The target is a glycosyltransferase 2-like domain-containing protein from Candidatus Amesbacteria.

Target sequence: MRSPPTIDAVIPCFNESSTVASVITACINSQCFNKIITVDDASTDQSPSVLQTYSSQIQLIKHNQNLGKFAAVLTAIKNSKADLVFLLDADLINLTPQLLSQSIDAFNRHPIDMLIIPFKSGLLDFLTRKVHWNEIQSGQRILRRHHFLKLKKYHRARFALETILNQQAILHQWKTQVFYPPQPLIPITPSKLKKHGLLKGLAEEVRMCREIILFTSLSDHIRQCQYILHPPKLPR

Starting minibinder sequence: MLEALKIALEIVKEILKNNPDMEEEDRELLEDFEEALEDFVEEIDANGGKFDDEELEIAFAVLIYVSGLRMTYL

Computed backbone of the complex, before any changes:
Amino acid sequence: MRSPPTIDAVIPCFNESSTVASVITACINSQCFNKIITVDDASTDQSPSVLQTYSSQIQLIKHNQNLGKFAAVLTAIKNSKADLVFLLDADLINLTPQLLSQSIDAFNRHPIDMLIIPFKSGLLDFLTRKVHWNEIQSGQRILRRHHFLKLKKYHRARFALETILNQQAILHQWKTQVFYPPQPLIPITPSKLKKHGLLKGLAEEVRMCREIILFTSLSDHIRQCQYILHPPKLPR
Amino acid sequence: MLEALKIALEIVKEILKNNPDMEEEDRELLEDFEEALEDFVEEIDANGGKFDDEELEIAFAVLIYVSGLRMTYL
Repeated sequence: MRSPPTIDAVIPCFNESSTVASVITACINSQCFNKIITVDDASTDQSPSVLQTYSSQIQLIKHNQNLGKFAAVLTAIKNSKADLVFLLDADLINLTPQLLSQSIDAFNRHPIDMLIIPFKSGLLDFLTRKVHWNEIQSGQRILRRHHFLKLKKYHRARFALETILNQQAILHQWKTQVFYPPQPLIPITPSKLKKHGLLKGLAEEVRMCREIILFTSLSDHIRQCQYILHPPKLPR
Repeated sequence: MLEALKIALEIVKEILKNNPDMEEEDRELLEDFEEALEDFVEEIDANGGKFDDEELEIAFAVLIYVSGLRMTYL
């Protein structure tokens, strides 16, 4: 009888002291992971102190300077021996152990290469859901560890990790699936943590969208949507 | 810029008034936005209509967002 694939949680962290504990706690309580690997990407807030309180339950790795999300994820994956990695952002406020186990079950139900779990954005959600940003740019993903290791050459790219993964899925024809949880995943925004936060959060959402548009052409976005949302049919 | 923001505030008020079948979650979010925008406009107006760099970034984002709302609801 073949053993089920092993899976590690991978949590890149930069200045998420208010939320990272709830993400780690959901991972611990799920009992799904061989390791929970967290990378502190030279945080300047209380994130290192929060992460240290979990030191007996996680593998904590620290960067000496801010290298960006891709580099942080790559660092974690280089320290993994699991078959699968579950990428999780540190800013989720409603992550549950049940969602984690359901997502892993969904990945294992069929022979796929990548699962994407969408998020709900803030004020711009009415637009970002219509153009499928919530799927295409989601940081919550399950994928095979060896697929990510082939991407070492992008470790210095400060581009959106998610765009690179989508492009690799198209290039190598990865079998992908989007898993829609009963409750959408909600990342916290800095604006919700501060006085008058709604407008500052809107400004951050607009800036992020502009940066993605400048990095990813409209044709690239359309191609990613077509592949991710309408994947080739699986052979029998 | 301040005049554009005042117009944006009126557009939001018009959308809220003229869309009674709006989803409750969307309406609540837009009501919170209207309140935040009204406070922002009052603060800028009280300071003689002067914006710092962060306030200008917020102002542009508001105009983009309200333009999207107008296209969706009007």

All structures and binding outcomes here are computed predictions, and none has been measured in an experiment.

## Trial 1: positions 29, 60 and 74

The edits are Leu29Met, Phe60Tyr and Leu74Gln. Binder Leu29, in helix 2, rests against target Leu123, while Phe60 and Leu74 have no consistent contact with the target. Their predicted effect on binding, judged against the starting design, is neutral, so the start remains the running best.

Met29 keeps the Leu123 contact, and the other two still sit clear. Binder Phe40 and Glu43 reach target His196, and Glu43 pairs with target Lys195, without evident benefit. Methionine is probably just a similar hydrophobic stand-in for leucine.

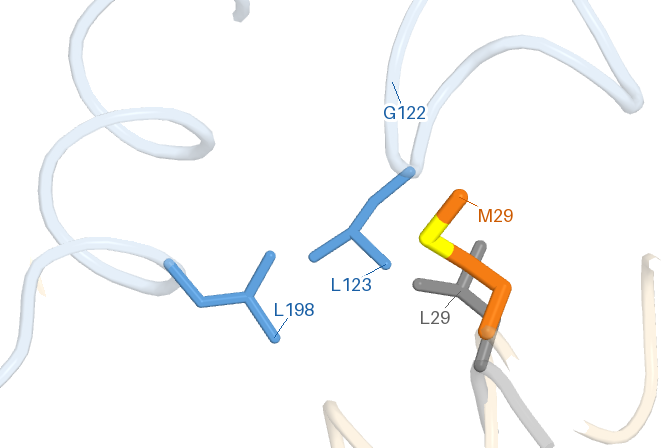
Leu29Met near target Gly122, Leu123 and Leu198, with the old side chain in gray, the new one in orange and target residues in blue. Dashes in these pictures mark polar contacts in a single prediction; the text follows the consensus of the predictions, so the two can differ.

## Trial 2: positions 40 and 57

Next come Phe40Ile and Glu57Arg. Binder Phe40, in helix 2, lies against target Leu199, and Glu57, in helix 3, forms a salt bridge with target Arg207. Were the binder to take on both, the predicted result would be a loss of binding, so neither is kept.

The variant cannot be placed reliably on the target. Arg57 would put a positive charge beside Arg207, and isoleucine has less reach than phenylalanine. Either could be responsible.

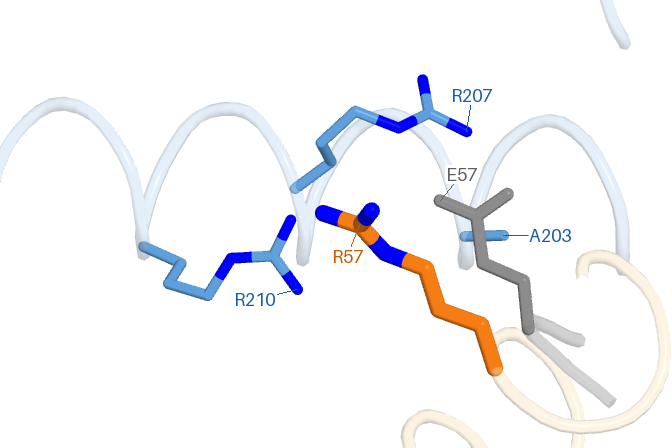
Glu57Arg, overlaid on the earlier design's pose, near target Ala203, Arg207 and Arg210.

## Trial 3: positions 57 and 72

Here the edits are Glu57Trp and Thr72Asp. Binder Glu57 pairs with target Arg207, and Thr72, late in helix 3, only grazes target Phe126 and Lys130. I'd call the pair neutral for predicted binding, and the running best stands.

Trp57 spreads over target Ala203, Val206, Arg207 and Arg210 and hydrogen-bonds to the Ala203 backbone. Binder Asp72 forms a salt bridge with Lys130, and binder Glu54 picks up Arg207. These gains may simply offset the lost Glu57 salt bridge.

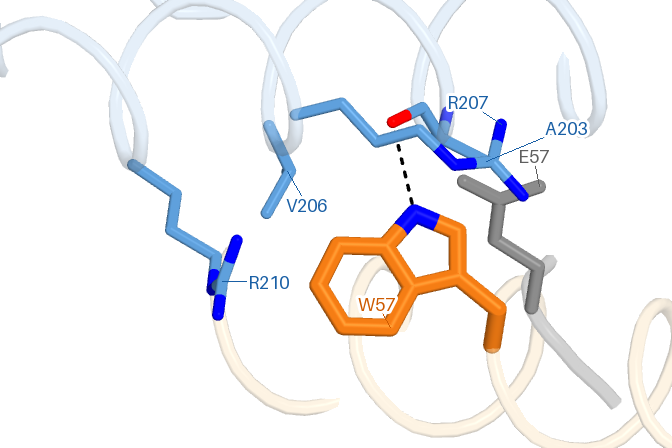
Glu57Trp near target Ala203, Val206, Arg207 and Arg210.

## Trial 4: positions 36 and 72

This trial makes Ala36Ser and Thr72Val. Binder Ala36, in helix 2, touches target Leu199, and Thr72 skims target Phe126 and Lys130. The predicted effect on binding, judged against the running best, is a large improvement, and both edits are carried forward.

Ser36 stays against Leu199, and Val72 settles onto Phe126. Binder Asp32 gains a salt bridge with target Lys192, and binder Phe40 meets target His196. Valine has threonine's shape with a methyl in place of the hydroxyl, which plausibly suits an aromatic neighbor, though neither edit is tested alone.

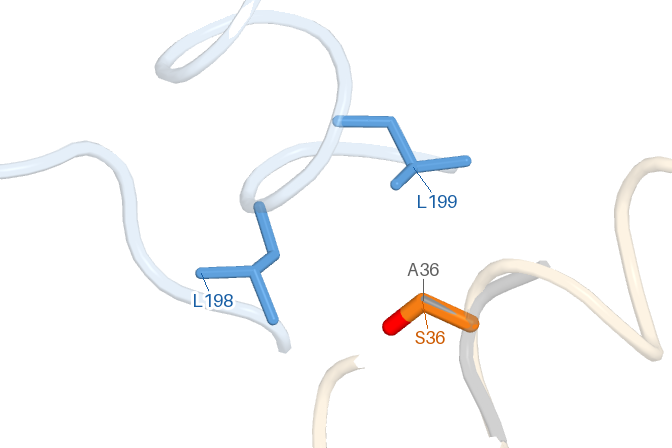
Ala36Ser near target Leu198 and Leu199.

## Trial 5: positions 37 and 40

The edits are Leu37Ala and Phe40Tyr, both in helix 2. Binder Leu37 brushes target Leu199, and Phe40 lies against target His196 and Leu199. Were the binder to adopt them, the expected result would be weaker binding, so they are dropped.

Both positions keep their partners, and binder Val72 reaches target Lys130, but binder Asp32 loses target Lys192. Trimming Leu37 may loosen the binder's own core, or the tyrosine hydroxyl may shift the helix.

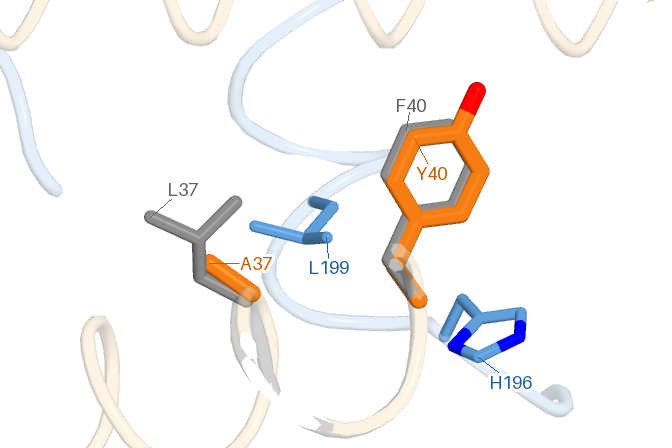
Phe40Tyr and Leu37Ala near target His196 and Leu199.

## Trial 6: positions 39, 54 and 57

Now consider Asp39Asn, Glu54Ala and Glu57Tyr. Binder Asp39 grazes target His196, Glu54 pairs with target Lys200, and Glu57 touches target Ala203 while pairing with Arg207. I'd call this set a heavy loser for predicted binding, and it is set aside.

No dependable complex emerges. Every edit removes a negative charge near a basic stretch of the target. An aromatic residue at 57 is tolerated in trial 3, where Glu54 remains, so losing both glutamates together may be the problem.

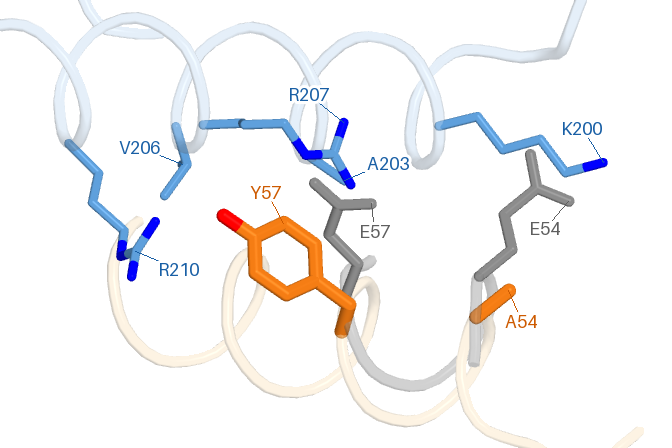
Glu57Tyr and Glu54Ala near target Lys200, Ala203, Val206, Arg207 and Arg210.

## Trial 7: positions 33, 36 and 40

The edits Phe33Met, Ser36Asn and Phe40Leu run along one face of helix 2. All of these binder positions touch target Leu199, with Phe33 also meeting target Leu123 and Phe40 meeting target His196. Their computed effect on binding, relative to the running best, is a reduction, and none is retained.

Met33 and Asn36 reach target Leu198, and Leu199 stays covered. However, Met33 lets go of Leu123 and Leu40 of His196. The broad phenylalanine rings probably span this surface better than their replacements.

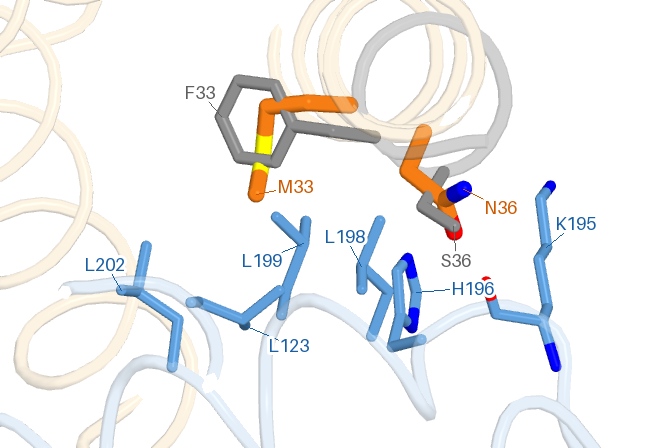
Phe33Met and Ser36Asn near target Leu123, Lys195, His196, Leu198, Leu199 and Leu202.

## Trial 8: positions 29, 37 and 65

This variant carries Leu29Trp, Leu37Tyr and Tyr65Asp. Binder Leu29 touches target Leu123, and Leu37 skims target Leu199. Tyr65, in helix 3, nestles among target Leu123, Leu124, Phe126 and Leu202. Were the binder to take these on, the predicted result would be a severe loss of binding, so the running best stays.

The model finds no convincing placement. Asp65 is the natural suspect, since burying a carboxylate among hydrophobic side chains is costly, but the bulky rings at 29 and 37 may also crowd their surroundings.

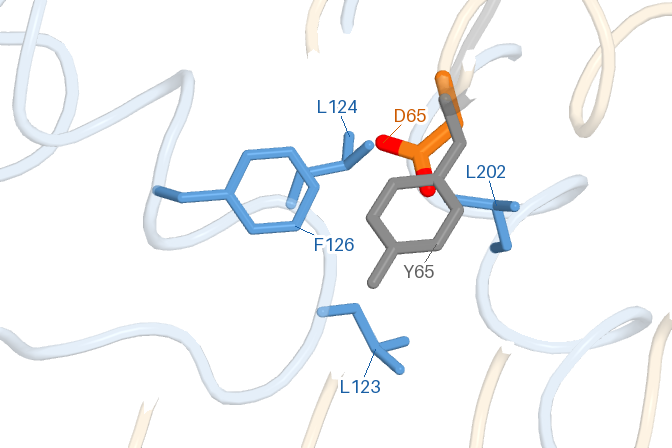
Tyr65Asp near target Leu123, Leu124, Phe126 and Leu202.

## Trial 9: positions 29, 58 and 69

The edits are Leu29Ala, Ile58Phe and Leu69Phe. Binder Leu29 meets target Leu123, while in helix 3 Ile58 meets target Leu199 and Leu69 meets target Phe126. I'd call the combination a big loser for modelled binding, and it is discarded.

The bound arrangement is too uncertain to read contacts from. A ring at 58 may not fit against Leu199, although the changes at 29 and 69 could contribute.

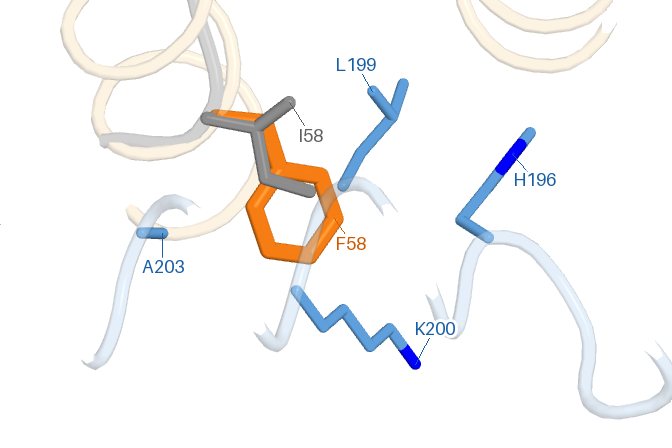
Ile58Phe, overlaid on the earlier design's pose, near target His196, Leu199, Lys200 and Ala203.

## Trial 10: positions 15, 29 and 73

Here we have Ile15Val, Leu29Asp and Tyr73Phe. Binder Leu29 rests on target Leu123. Neither Ile15, in helix 1, nor Tyr73, at the end of helix 3, holds a lasting contact with the target. The predicted effect on binding, judged against the running best, is an improvement, and all three edits are kept.

Phe73 joins the cluster around target Phe126, and binder Glu23 gains a salt bridge with target Arg129. Val15 stays clear, while Asp29 only brushes target Lys120, Gly122 and Leu123. Shedding the hydroxyl may let ring 73 lie against Phe126, and position 29 apparently need not be hydrophobic.

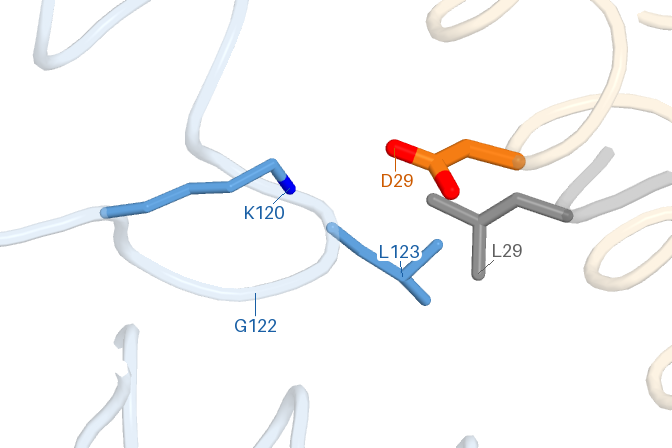
Leu29Asp near target Lys120, Gly122 and Leu123.

## Trial 11: positions 14, 64 and 68

The edits are Glu14Arg, Ile64Thr and Gly68Leu. Binder Glu14, in helix 1, is away from the interface. In helix 3, Ile64 touches target Val206 and Gly68 skims target Phe126. Were the binder to adopt this set, the expected result would be stronger binding, and it becomes the running best.

Leu68 reaches target Leu127, and binder Asp26 comes against Phe126. Thr64 largely withdraws from Val206, and Arg14 stays clear. Leucine adds hydrophobic surface and favors a helix more than glycine does, so Gly68Leu is a plausible but unproven source of the gain.

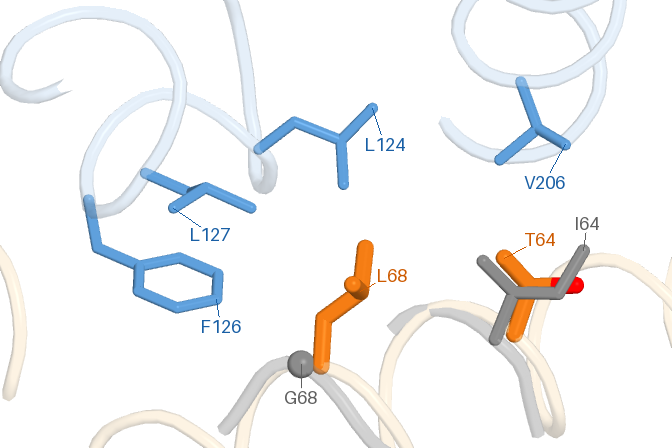
Gly68Leu and Ile64Thr near target Leu124, Phe126, Leu127 and Val206.

## Trial 12: positions 26, 32 and 37

This trial makes Asp26Glu, Asp32Ser and Leu37Arg in helix 2. Binder Asp26 touches target Phe126 and pairs with Arg129, Asp32 pairs with target Lys192, and Leu37 grazes target Leu199. I'd call these a major loser for predicted binding, and none is carried forward.

No trustworthy pose results. Serine cannot form the Lys192 salt bridge, and arginine brings charge to a probably hydrophobic spot. Glu26 keeps its charge, but its extra length might fit poorly.

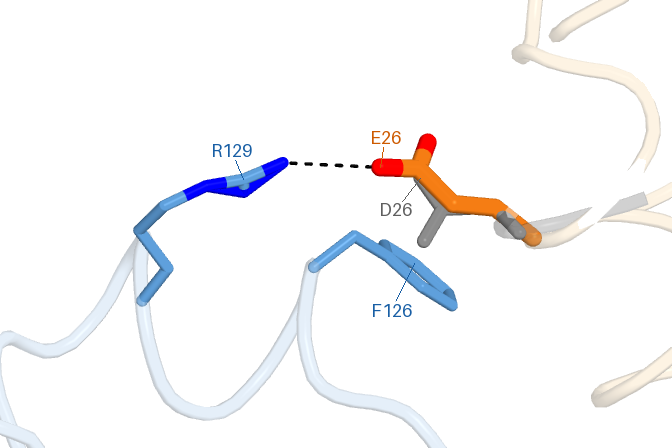
Asp26Glu near target Phe126 and Arg129.

## Trial 13: positions 26, 32 and 69

The edits are Asp26Leu, Asp32Phe and Leu69Phe. Binder Asp26 and Asp32 pair with target Arg129 and Lys192 respectively, and both Asp26 and Leu69 touch target Phe126. The modelled effect on binding, against the running best, is a reduction, so the edits are dropped.

Leu26 and Phe69 still meet Phe126, but both salt bridges vanish, and Phe32 merely brushes target Leu198. Binder Val62 gains target Leu199, while binder Tyr65 loses target Leu124. Hydrophobic bulk seems a poor substitute for these charge pairs.

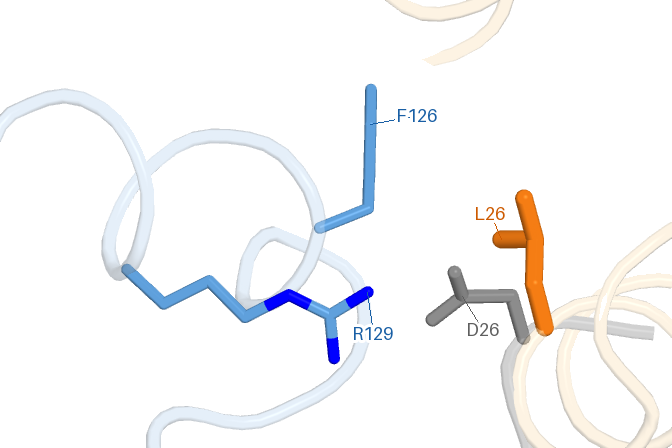
Asp26Leu near target Phe126 and Arg129.

## Trial 14: positions 23, 33 and 57

Now take Glu23Ser, Phe33Arg and Glu57Ser. Binder Glu23, in the loop before helix 2, pairs with target Arg129, and Glu57 with target Arg207. Phe33 spans target Leu123 and Leu199. Were the binder to take these on, the predicted result would be much weaker binding, so the running best is unchanged.

The variant has no well-defined position on the target. The serines remove salt bridges and Arg33 would put a charge among leucines, and any of these could explain the loss.

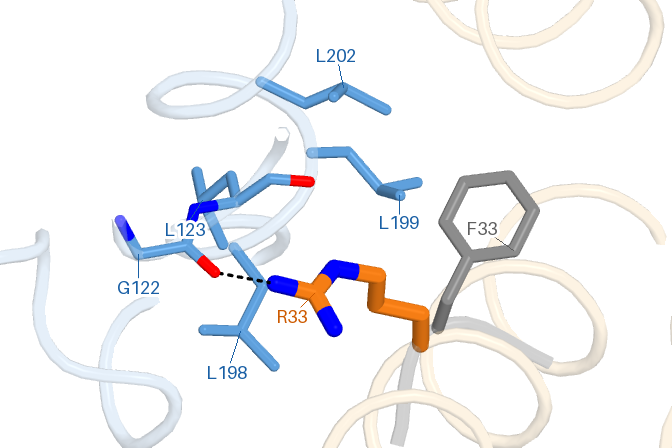
Phe33Arg near target Gly122, Leu123, Leu198, Leu199 and Leu202.

## Trial 15: positions 25, 32 and 40

The edits are Glu25Phe, Asp32Glu and Phe40Leu, all in helix 2. Binder Glu25 pairs with target Lys120, Asp32 pairs with target Lys192, and Phe40 covers target His196 and Leu199. I'd call the set a substantial loser for predicted binding, and it is not kept.

Phe25 lies against target Lys120 and Pro184, Glu32 turns to target Leu198, and both salt bridges are lost. Leu40 retains its partners. Binder Glu54 leans on target Lys200, but binder Tyr65 loses target Leu124, and binder Asp26 ends up near the like charge of target Asp125. The lost pairings and this repulsion probably both cost something.

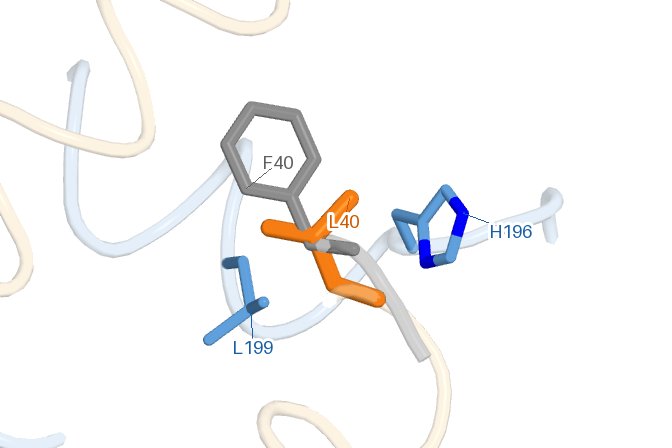
Phe40Leu near target His196 and Leu199.

## The final design

The overall best comes from trial 11 and carries Glu14Arg, Ile15Val, Leu29Asp, Ala36Ser, Ile64Thr, Gly68Leu, Thr72Val and Tyr73Phe. It is predicted to bind far better than the start, with a confidently modelled interface.

Final sequence: MLEALKIALEIVKRVLKNNPDMEEEDREDLEDFEESLEDFVEEIDANGGKFDDEELEIAFAVLTYVSLLRMVFL

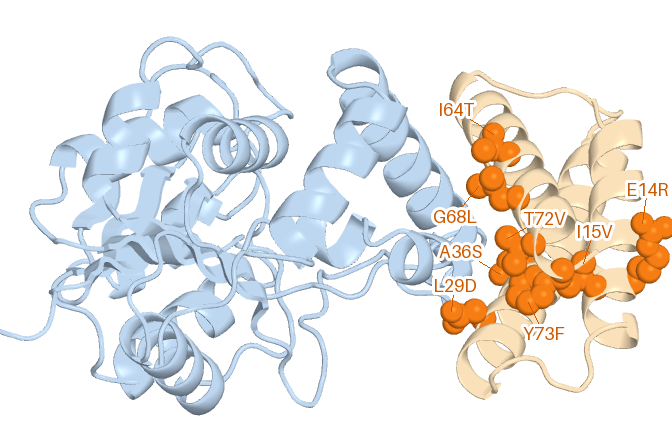
The final complex, with the target in pale blue, the binder in pale orange and side chains that differ from the start as orange spheres.

## What this target wants

The predictions favor a hydrophobic center supplied by binder helices 2 and 3. Binder Phe33, Phe40, Ile58 and a small residue at 36 surround target Leu199. Binder Ala61 fits against target Leu202, Ala203 and Val206, and binder Tyr65 sits among target Leu123, Leu124, Phe126 and Leu202. Nonpolar side chains at binder positions 68, 69, 72 and 73 extend the patch over target Phe126 and Leu127.

Around the rim, the predictions favor acidic binder residues facing basic target ones: Glu23 and Asp26 with Arg129, Glu25 with Lys120, Asp32 with Lys192, Glu54 with Lys200, and Glu57 with Arg207. Charge alone may not suffice, since glutamate at 32 misses Lys192. Positions 29 and 57 allow some freedom, tolerating aspartate and tryptophan respectively.

The predictions disfavor stripping several rim acids at once, putting charge at 33 or 65, and replacing Phe40 or Leu37. Because the edits all come in groups, these lessons are firmer as patterns than as verdicts on any single residue.